# Shaping a minibinder against TusA

The binder in this tutorial covers a mostly helical surface of TusA, a sulfurtransferase from Pseudomonadota. The patch mixes hydrophobic and charged side chains and takes in a short loop bearing a cysteine and a proline.

Target sequence: MTEHLLDARGLTCPLPILRARKQLKLLEAGQCLTVLATDPSARRDFPSFCAQTGQRLVEESCDADGVLRFVIEKGA

Starting minibinder, 89 residues: SNNNNDIEAKLMEMLRRAYELLEKFKGKGGQQQEEEESVEELLEQLEQKIEQAEQQGNGGDDTDDIIEGLKIYVRIIKDQIKELKQQQQ

Here is the predicted structure of the unmutated complex.
């Protein structure tokens, strides 16, 4: 069970999205990428990014330290 | 100096400015025709500059990735504007 992680903490708009796009290009359909981010704009941008690119946003959460977490399933 | 870095930085600045204007649009509670028009104008300018940079073809692989990602980001902002307009009705 392979986990794919992109650590985008400390990066600001538009870098988390650009890095996530690059990583998702390497994945097969159905594989998931977990993205960690601290830029508040990621909360707005990742749902729209997934909708625009045909990916499925499986999970969105924020931990006690303010780290946003997105789990994105590569679309077909 | 590397001219590719200047172009990329300018494009990212324009996107960031469009994002800041969008945030003001969202914060005005939906009565923001002028703010909406300003965001759309900046997006059009950004699209034109992205196309210019793409047509020149002198970036590296990194520049092409940034250009393609910025195109997606522009569509993200346009979608957010559409959602805000629908919420105003």
């Amino acid at each position: 069970m392979t986990e794919h992680l992109l650590d985008a903490r400390g990066l600001t708009c538009p870098l988390p999205i650009l890095r996530a796009r690059k990583q998702l290009k390497l994945l097969e359909a159905g594989q998931c990428l977990t993205v960690l981010a601290t830029d508040p704009s990621a909360r707005r941008d990742f749902p729209s990014f997934c909708a625009q690119t045909g990916q499925r946003l499986v999970e969105e959460s924020c931990d006690a330290d303010g780290v946003l977490r997105f789990v994105i399933e590569k679309g077909a | 100096s590397n001219n590719n870095n200047d172009i990329e930085a300018k494009l990212m600045e324009m996107l960031r400015r469009a994002y800041e204007l969008l945030e003001k649009f969202k914060g005005k509670g939906g009565q923001q025709q002028e703010e909406e028009e300003s965001v759309e104008e900046l997006l059009e300018q950004l699209e034109q500059k992205i196309e210019q940079a793409e047509q020149q073809g002198n970036g590296g692989d990194d520049t092409d990735d940034i250009i393609e990602g910025l195109k997606i980001y522009v569509r993200i902002i346009k979608d957010q504007i559409k959602e805000l307009k629908q919420q105003q009705q």

The binder meets this surface with helices 1 and 3. Each step makes substitutions in the incumbent, the best design so far, and is compared with it. All structures and effects on binding here come from prediction, and none from laboratory measurement.

## I72→N + I76→Q

On helix 3, the binder's I72 rests against target F49 and T53, and I76 against target S48 and F49. If both become polar, is binding predicted to drop?

Yes, it is, and the variant has no reliable pose. Amides are probably poor cover for the aromatic F49, though the two substitutions cannot be judged separately. Both isoleucines stay.

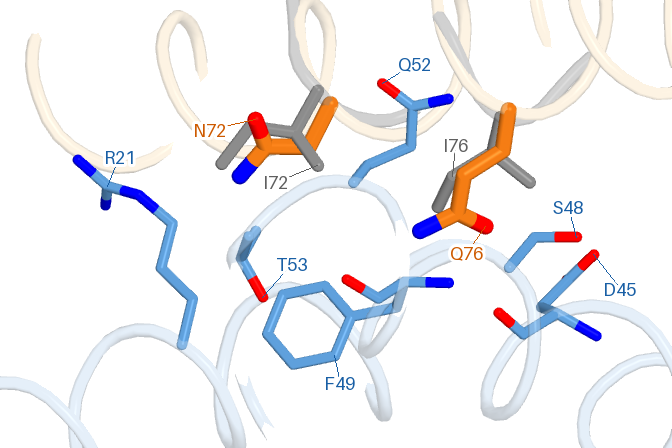
I72→N + I76→Q laid onto the incumbent's pose near F49 and T53, with old side chains gray, new ones orange and target residues blue. Only one of the repeated predictions is pictured each time, with dashes for its possible hydrogen bonds; the text counts only contacts that most of the models share.

## K26→R + D79→S

Binder K26, on helix 1, lies near the like-charged target R44, while D79, on helix 3, grazes target Q52. Would this pair be expected to raise or lower binding?

Raise it, most likely, so the variant becomes the incumbent. R26 now packs against R44, and S79 still only grazes Q52. Flat arginine groups can stack despite their charge, which may help, but either substitution could be responsible.

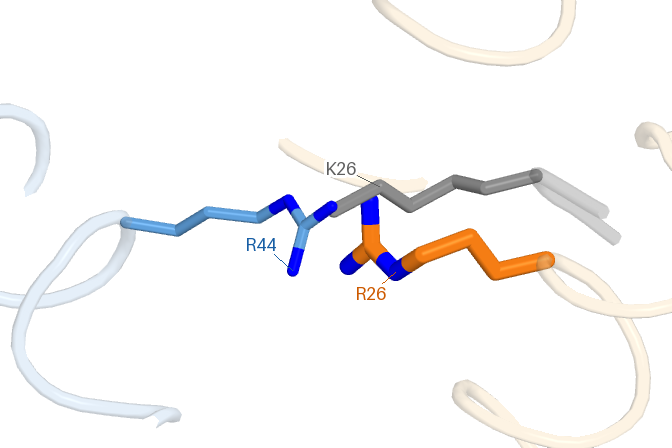
K26→R beside target R44.

## Y19→R

In the incumbent, Y19 of helix 1 leans on target C13 and S41. What does arginine here do to predicted affinity?

It raises it, and R19 is carried forward. The arginine keeps that packing, hydrogen-bonds to S41 and forms a salt bridge with target D45, against which binder I76 now also packs. A long, positive side chain seems suited to reaching this acid.

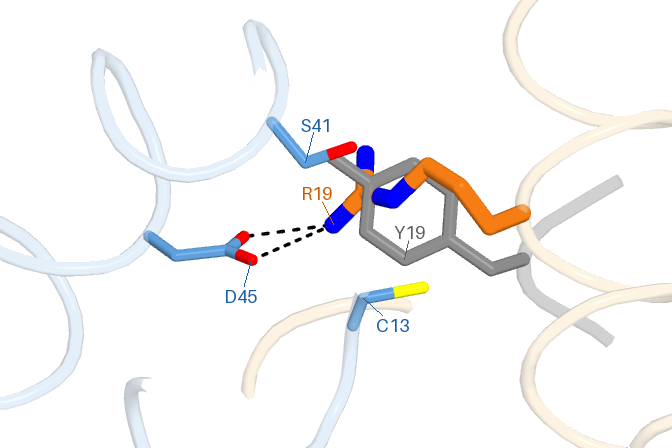
Y19→R with target C13, S41 and D45.

## D65→S

Binder D65, on helix 3, forms salt bridges with target R21 and K25, plus a backbone hydrogen bond with R21. What is your call on serine: keep, cut or indifferent?

Indifferent: predicted binding is about flat, so D65 stays. Serine loses the salt bridges but retains the backbone bond and adds its own hydrogen bond to R21, which may compensate.

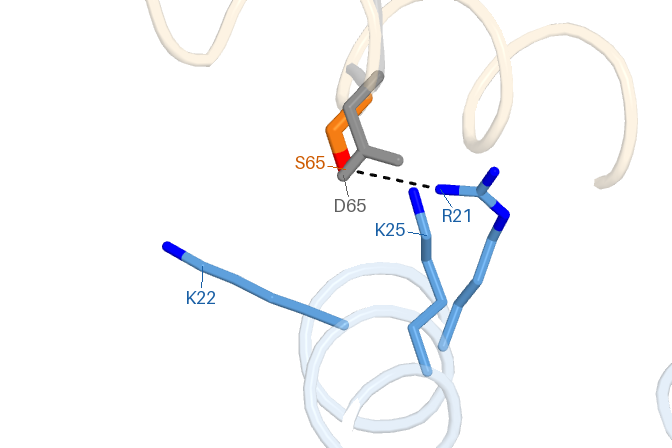
D65→S facing target R21, K22 and K25.

## Y73→L + I76→F

Binder Y73, on helix 3, packs against target C13, P14, I17 and D45 and hydrogen-bonds to D45. I76 touches target I17, D45, S48 and F49. Does replacing both damage modelled binding?

It does, badly, and the pair is dropped. L73 holds only P14 and I17, while F76 loses I17 and F49. Elsewhere, binder D62 and L70 gain contacts, but R26 stops packing on R44 and Q80 loses its bond to D45. The missing hydroxyl and the bulkier ring may both spoil the fit.

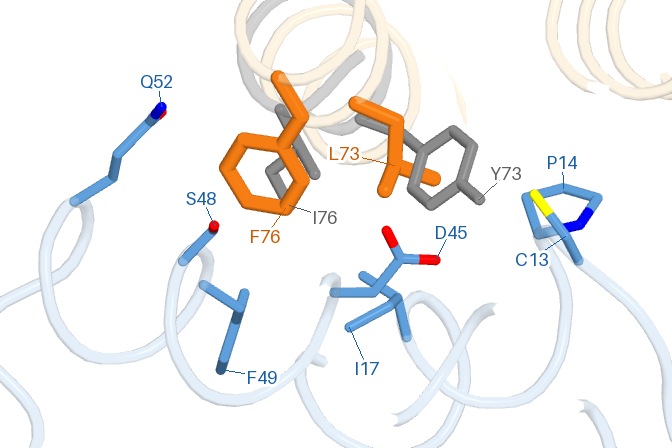
Y73→L + I76→F among target P14, I17, D45 and F49.

## D65→E + Y73→R

Binder D65 pairs with target R21 and K25, and Y73 spans target C13, P14, I17 and D45. Is a longer acid plus an arginine predicted to strengthen or weaken the complex?

It is predicted to weaken it greatly, leaving no dependable pose, so the incumbent stands. Glutamate preserves the charge at 65, making the lost ring the likelier cause, though this step alone cannot show that.

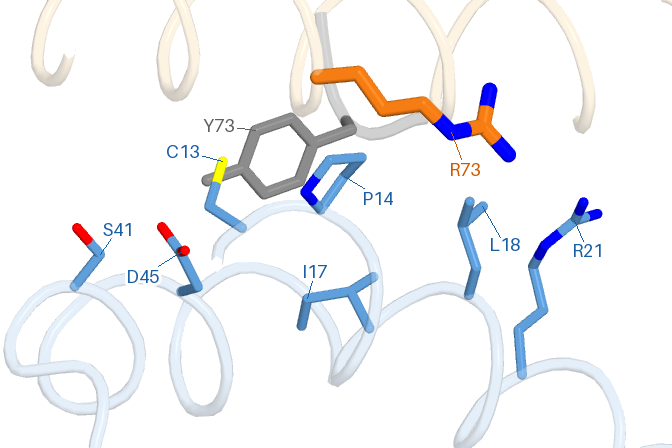
Y73→R near target P14, I17, R21 and D45.

## D65→W + G69→Q + I76→Y

Along helix 3, D65 bridges to target R21 and K25, G69 brushes target L18 and R21, and I76 sits against target I17 and F49. Suppose all three grow. Is binding predicted to drop?

Yes, sharply, and the variant is discarded with no trustworthy pose. The added bulk may keep the helix from lying close to the target, but no one substitution can be blamed.

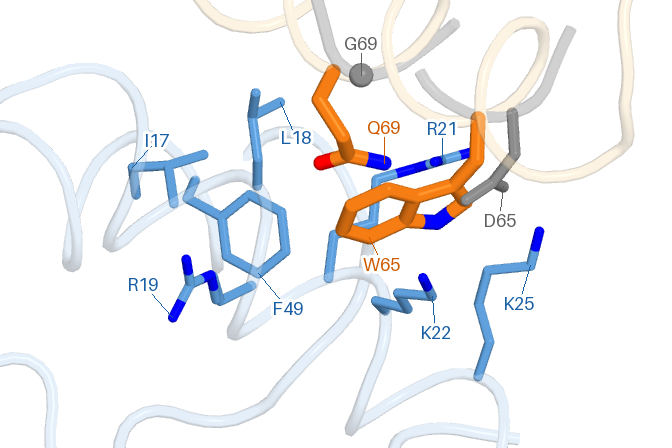
D65→W + G69→Q laid onto the incumbent's pose near target L18, R21 and K25.

## Y73→R

Here only binder Y73 changes, the residue that lies against target P14 and I17 and bonds to D45. Would arginine be expected to raise or lower binding?

Lower it, and by a lot. No convincing pose emerges, so Y73 stays. This substitution is enough by itself to explain the earlier loss alongside D65→E. Arginine could in principle pair with D45, but the site apparently wants a ring against its hydrophobic residues.

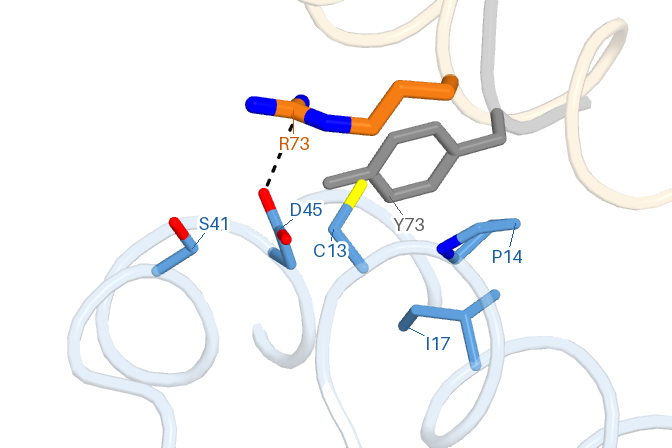
Y73→R with target C13, P14, I17 and D45.

## R19→H + R26→F + Q80→K

Binder R19 engages target C13, S41 and D45, and R26 packs on target R44. Q80, on helix 3, touches R44 and hydrogen-bonds to D45. What do these three substitutions do to predicted affinity?

They lower it steeply and are rejected. H19 keeps C13 and the bond to S41 but loses the salt bridge, and F26 makes no lasting contact. K80 gains a salt bridge with D45, which seemingly cannot offset the losses on helix 1.

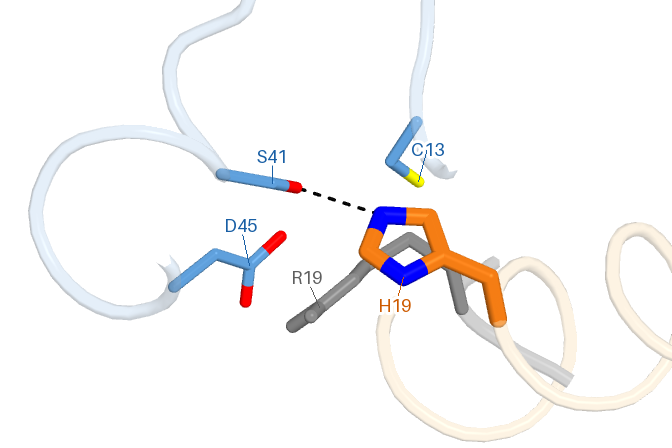
R19→H beside target C13, S41 and D45.

## R16→K

Binder R16, on helix 1, hydrogen-bonds to the backbone of target C13. Is lysine one to keep, cut or shrug at?

Shrug: computed binding is about level, and R16 remains. Lysine bonds to target T12 instead, suggesting that either long donor can find a partner on this loop.

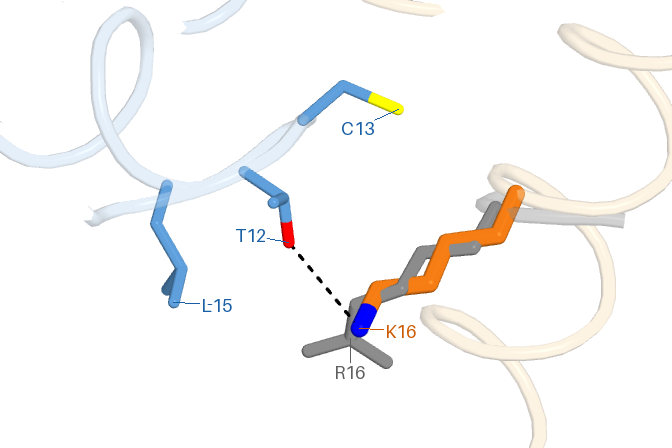
R16→K near target T12, C13 and L15.

## L15→P + S79→E + Q80→L

The binder's L15, within helix 1, packs on target P14. S79 skims target S48 and Q52, and Q80 contacts target R44 and D45. Does this trio harm predicted binding?

It does, severely, and with no credible pose it is set aside. Proline tends to break helices and leucine cannot hydrogen-bond to D45, so there is more than one plausible cause.

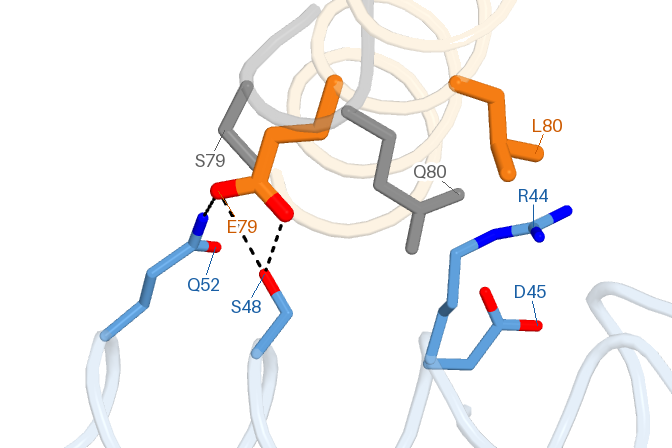
S79→E + Q80→L near target R44, D45, S48 and Q52.

## I66→T + I67→L

Neither I66 nor I67, on the binder's helix 3, is in steady contact with the target. Do these substitutions strengthen or weaken the modelled complex?

They strengthen it, and both enter the incumbent. T66 just reaches target L18, and L67 stays off the interface. The contacts explain little here, although leucine generally suits a helix better than isoleucine does.

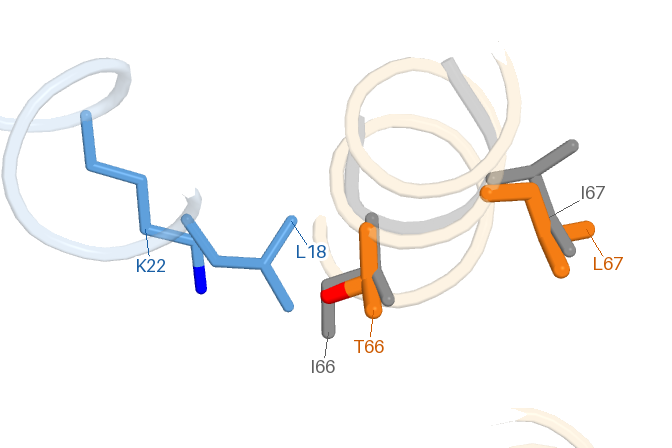
I66→T + I67→L near target L18 and K22.

## R26→K + R75→L

Binder R26 packs on target R44, and R75, on helix 3, has a backbone hydrogen bond with target Q52. Assume both are replaced. Is binding predicted to fall?

Yes, so both arginines stay. K26 keeps the like charge near R44 without the packing, and L75 hardly meets Q52. Binder S79 also loses a hydrogen bond to Q52, and Q80 one to the R44 backbone. The result fits a preference for arginine at 26 without isolating it.

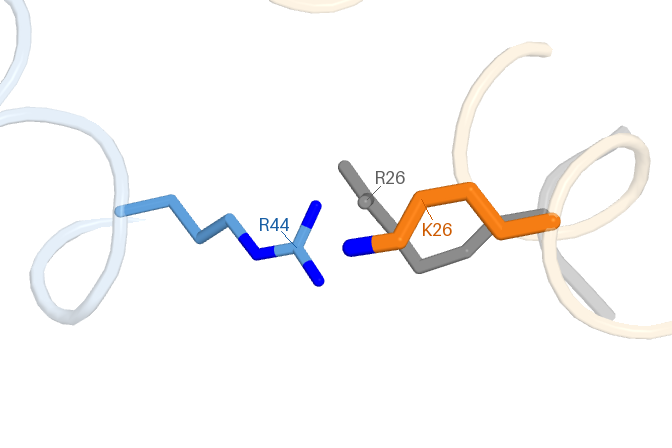
R26→K beside target R44.

## R75→Y + Q80→T

Binder R75 bonds with target Q52, while Q80 hydrogen-bonds to target D45 and the backbone of R44. Should this pair be expected to raise or lower binding?

Lower it considerably, and it is not kept. Y75 packs on Q52 and binder E68 gains a salt bridge with target R21, but T80 loses steady contact. Threonine is probably too short to stand in for glutamine, though Y75 may share the blame.

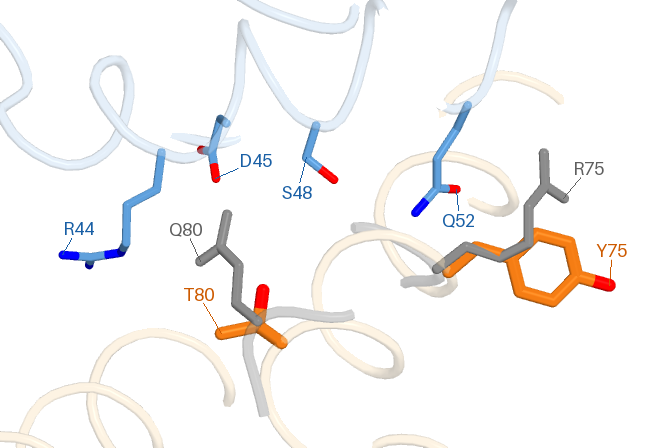
R75→Y + Q80→T with target R44, D45, S48 and Q52.

## M12→I + G59→D

Binder M12, on helix 1, packs on target P14 and L15, whereas G59 sits in a loop with no regular target contact. What happens to predicted affinity?

It is about unchanged, and neither substitution is adopted here. I12 keeps P14 but not L15, and D59 stays clear of the target. Binder Q80 gains packing on target R44 as I72 loses it on target R21, so the small shifts may cancel.

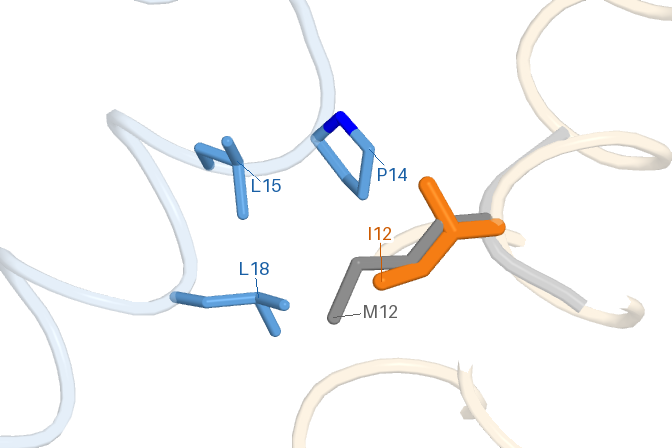
M12→I near target P14, L15 and L18.

## R26→E + I76→Y

Binder R26 lies against target R44, and I76 nestles among target I17, D45, S48 and F49. What is the call on an acid and a tyrosine: keep, cut or indifferent?

Cut: predicted binding is far worse, with no reliable pose. Glutamate might have complemented R44, but its effect cannot be separated from the tyrosine's. Every variant with a ring at 76 has fared badly, hinting at limited room, though each carried other changes.

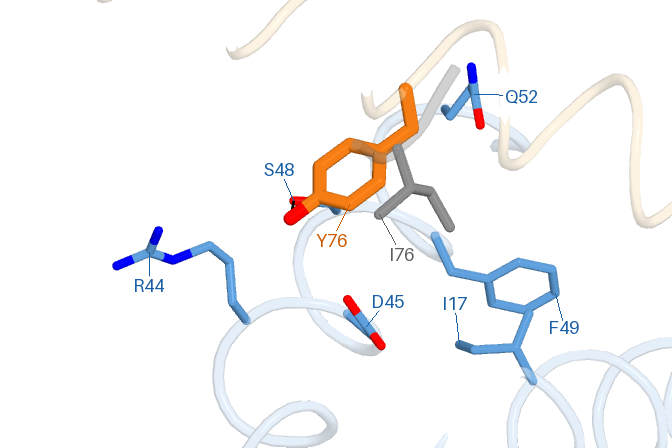
I76→Y among target I17, D45, S48 and F49.

## M12→I + L70→M

Binder M12 touches target P14 and L15, and L70, on helix 3, packs on target L18. Does this combination damage computed binding?

It doesn't; the prediction improves, and both are carried forward. I12 holds P14, M70 holds L18, and binder Y73 lets go of target C13. Since M12→I was neutral alongside G59→D, the flexible methionine at 70 is the likelier contributor, although no new contact explains the gain.

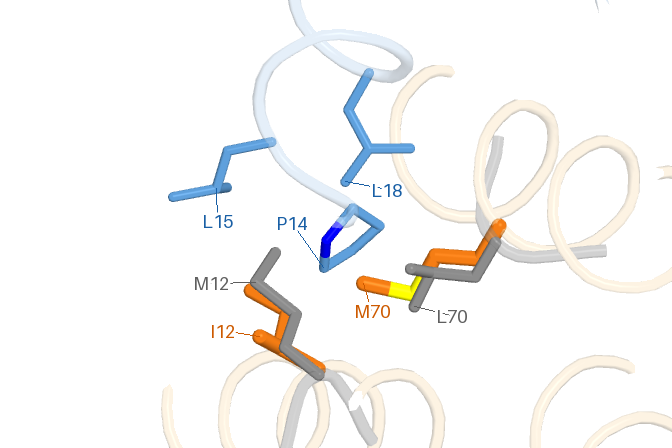
M12→I + L70→M with target P14, L15 and L18.

## E8→L + E41→Q + D64→I

These binder acids lie on helices 1, 2 and 3 respectively, and none steadily touches the target. Is replacing them predicted to strengthen or weaken the complex?

Strengthen it, and all three join the incumbent. The new residues also stay off the interface, so contacts offer no explanation. Reduced negative charge or a steadier fold might be involved.

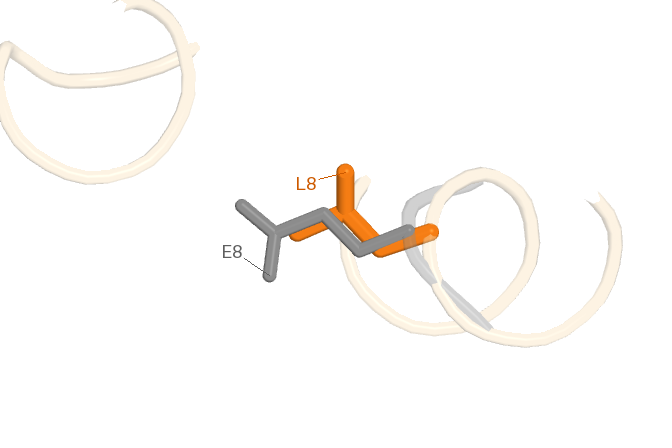
E8→L, with no target residue close enough to draw.

## E34→Q + V39→L

Binder E34 and V39 belong to helix 2 and have no lasting target contact. If both change, is binding predicted to drop?

No, it is predicted to stay about level, and the incumbent is retained. Q34 and L39 remain away from the target, which probably explains why these mild changes matter little.

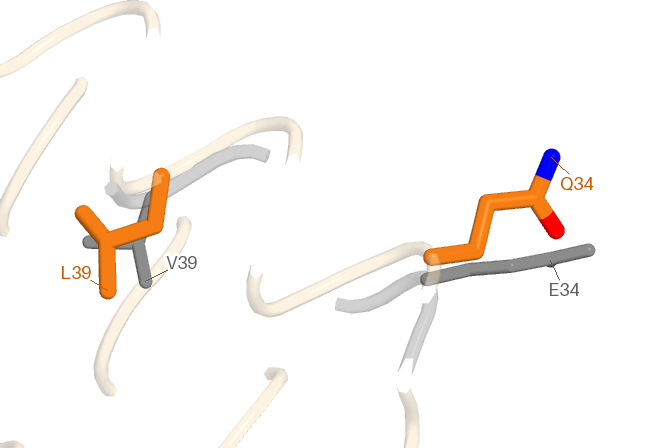
E34→Q + V39→L, with no target residue near enough to show.

## What TusA wants from a binder

The best design carries E8→L + M12→I + Y19→R + K26→R + E41→Q + D64→I + I66→T + I67→L + L70→M + D79→S. It is predicted to bind far better than the start, with a confidently modelled interface.

Final sequence: SNNNNDILAKLIEMLRRARELLEKFRGKGGQQQEEEESVEQLLEQLEQKIEQAEQQGNGGDDTIDTLEGMKIYVRIIKSQIKELKQQQQ

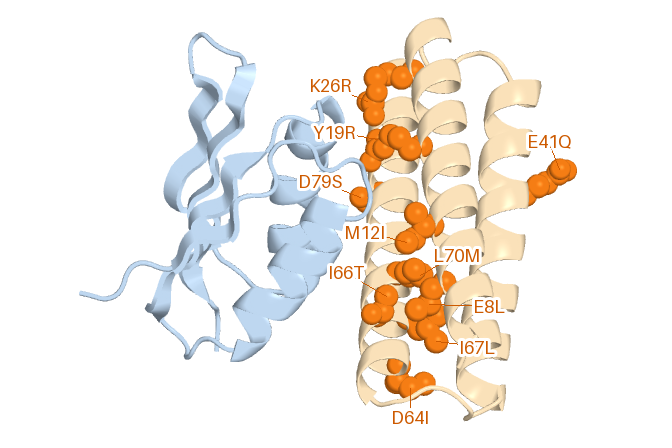
The whole final complex, with the target pale blue, the binder pale orange and side chains that differ from the start as orange spheres.

The predictions favor a hydrophobic center on helix 3: tyrosine at binder position 73, covering target P14 and I17 and bonding to D45, and isoleucines at 72 and 76 against target F49. Binder I12 and L15 on target P14, and M70 on target L18, extend this packing.

Around it, they favor long polar side chains. Arginine at 19, the one gain traced to a single substitution, reaches target S41 and D45. The best design also has Q80 bonding to D45, R26 against R44, and R75 and S79 bonding with Q52. Binder D62, D65 and T66 meet the target's basic R21, K22 and K25. There is some freedom at the rim, where serine at 65 or lysine at 16 leaves predicted binding about level.

The clearest thing the predictions disfavor is arginine at 73. On evidence from combined substitutions, they also argue against leucine there, amides at 72 and 76, rings at 76, added bulk at 65 and 69, proline within helix 1, and giving up R19, R26 or Q80.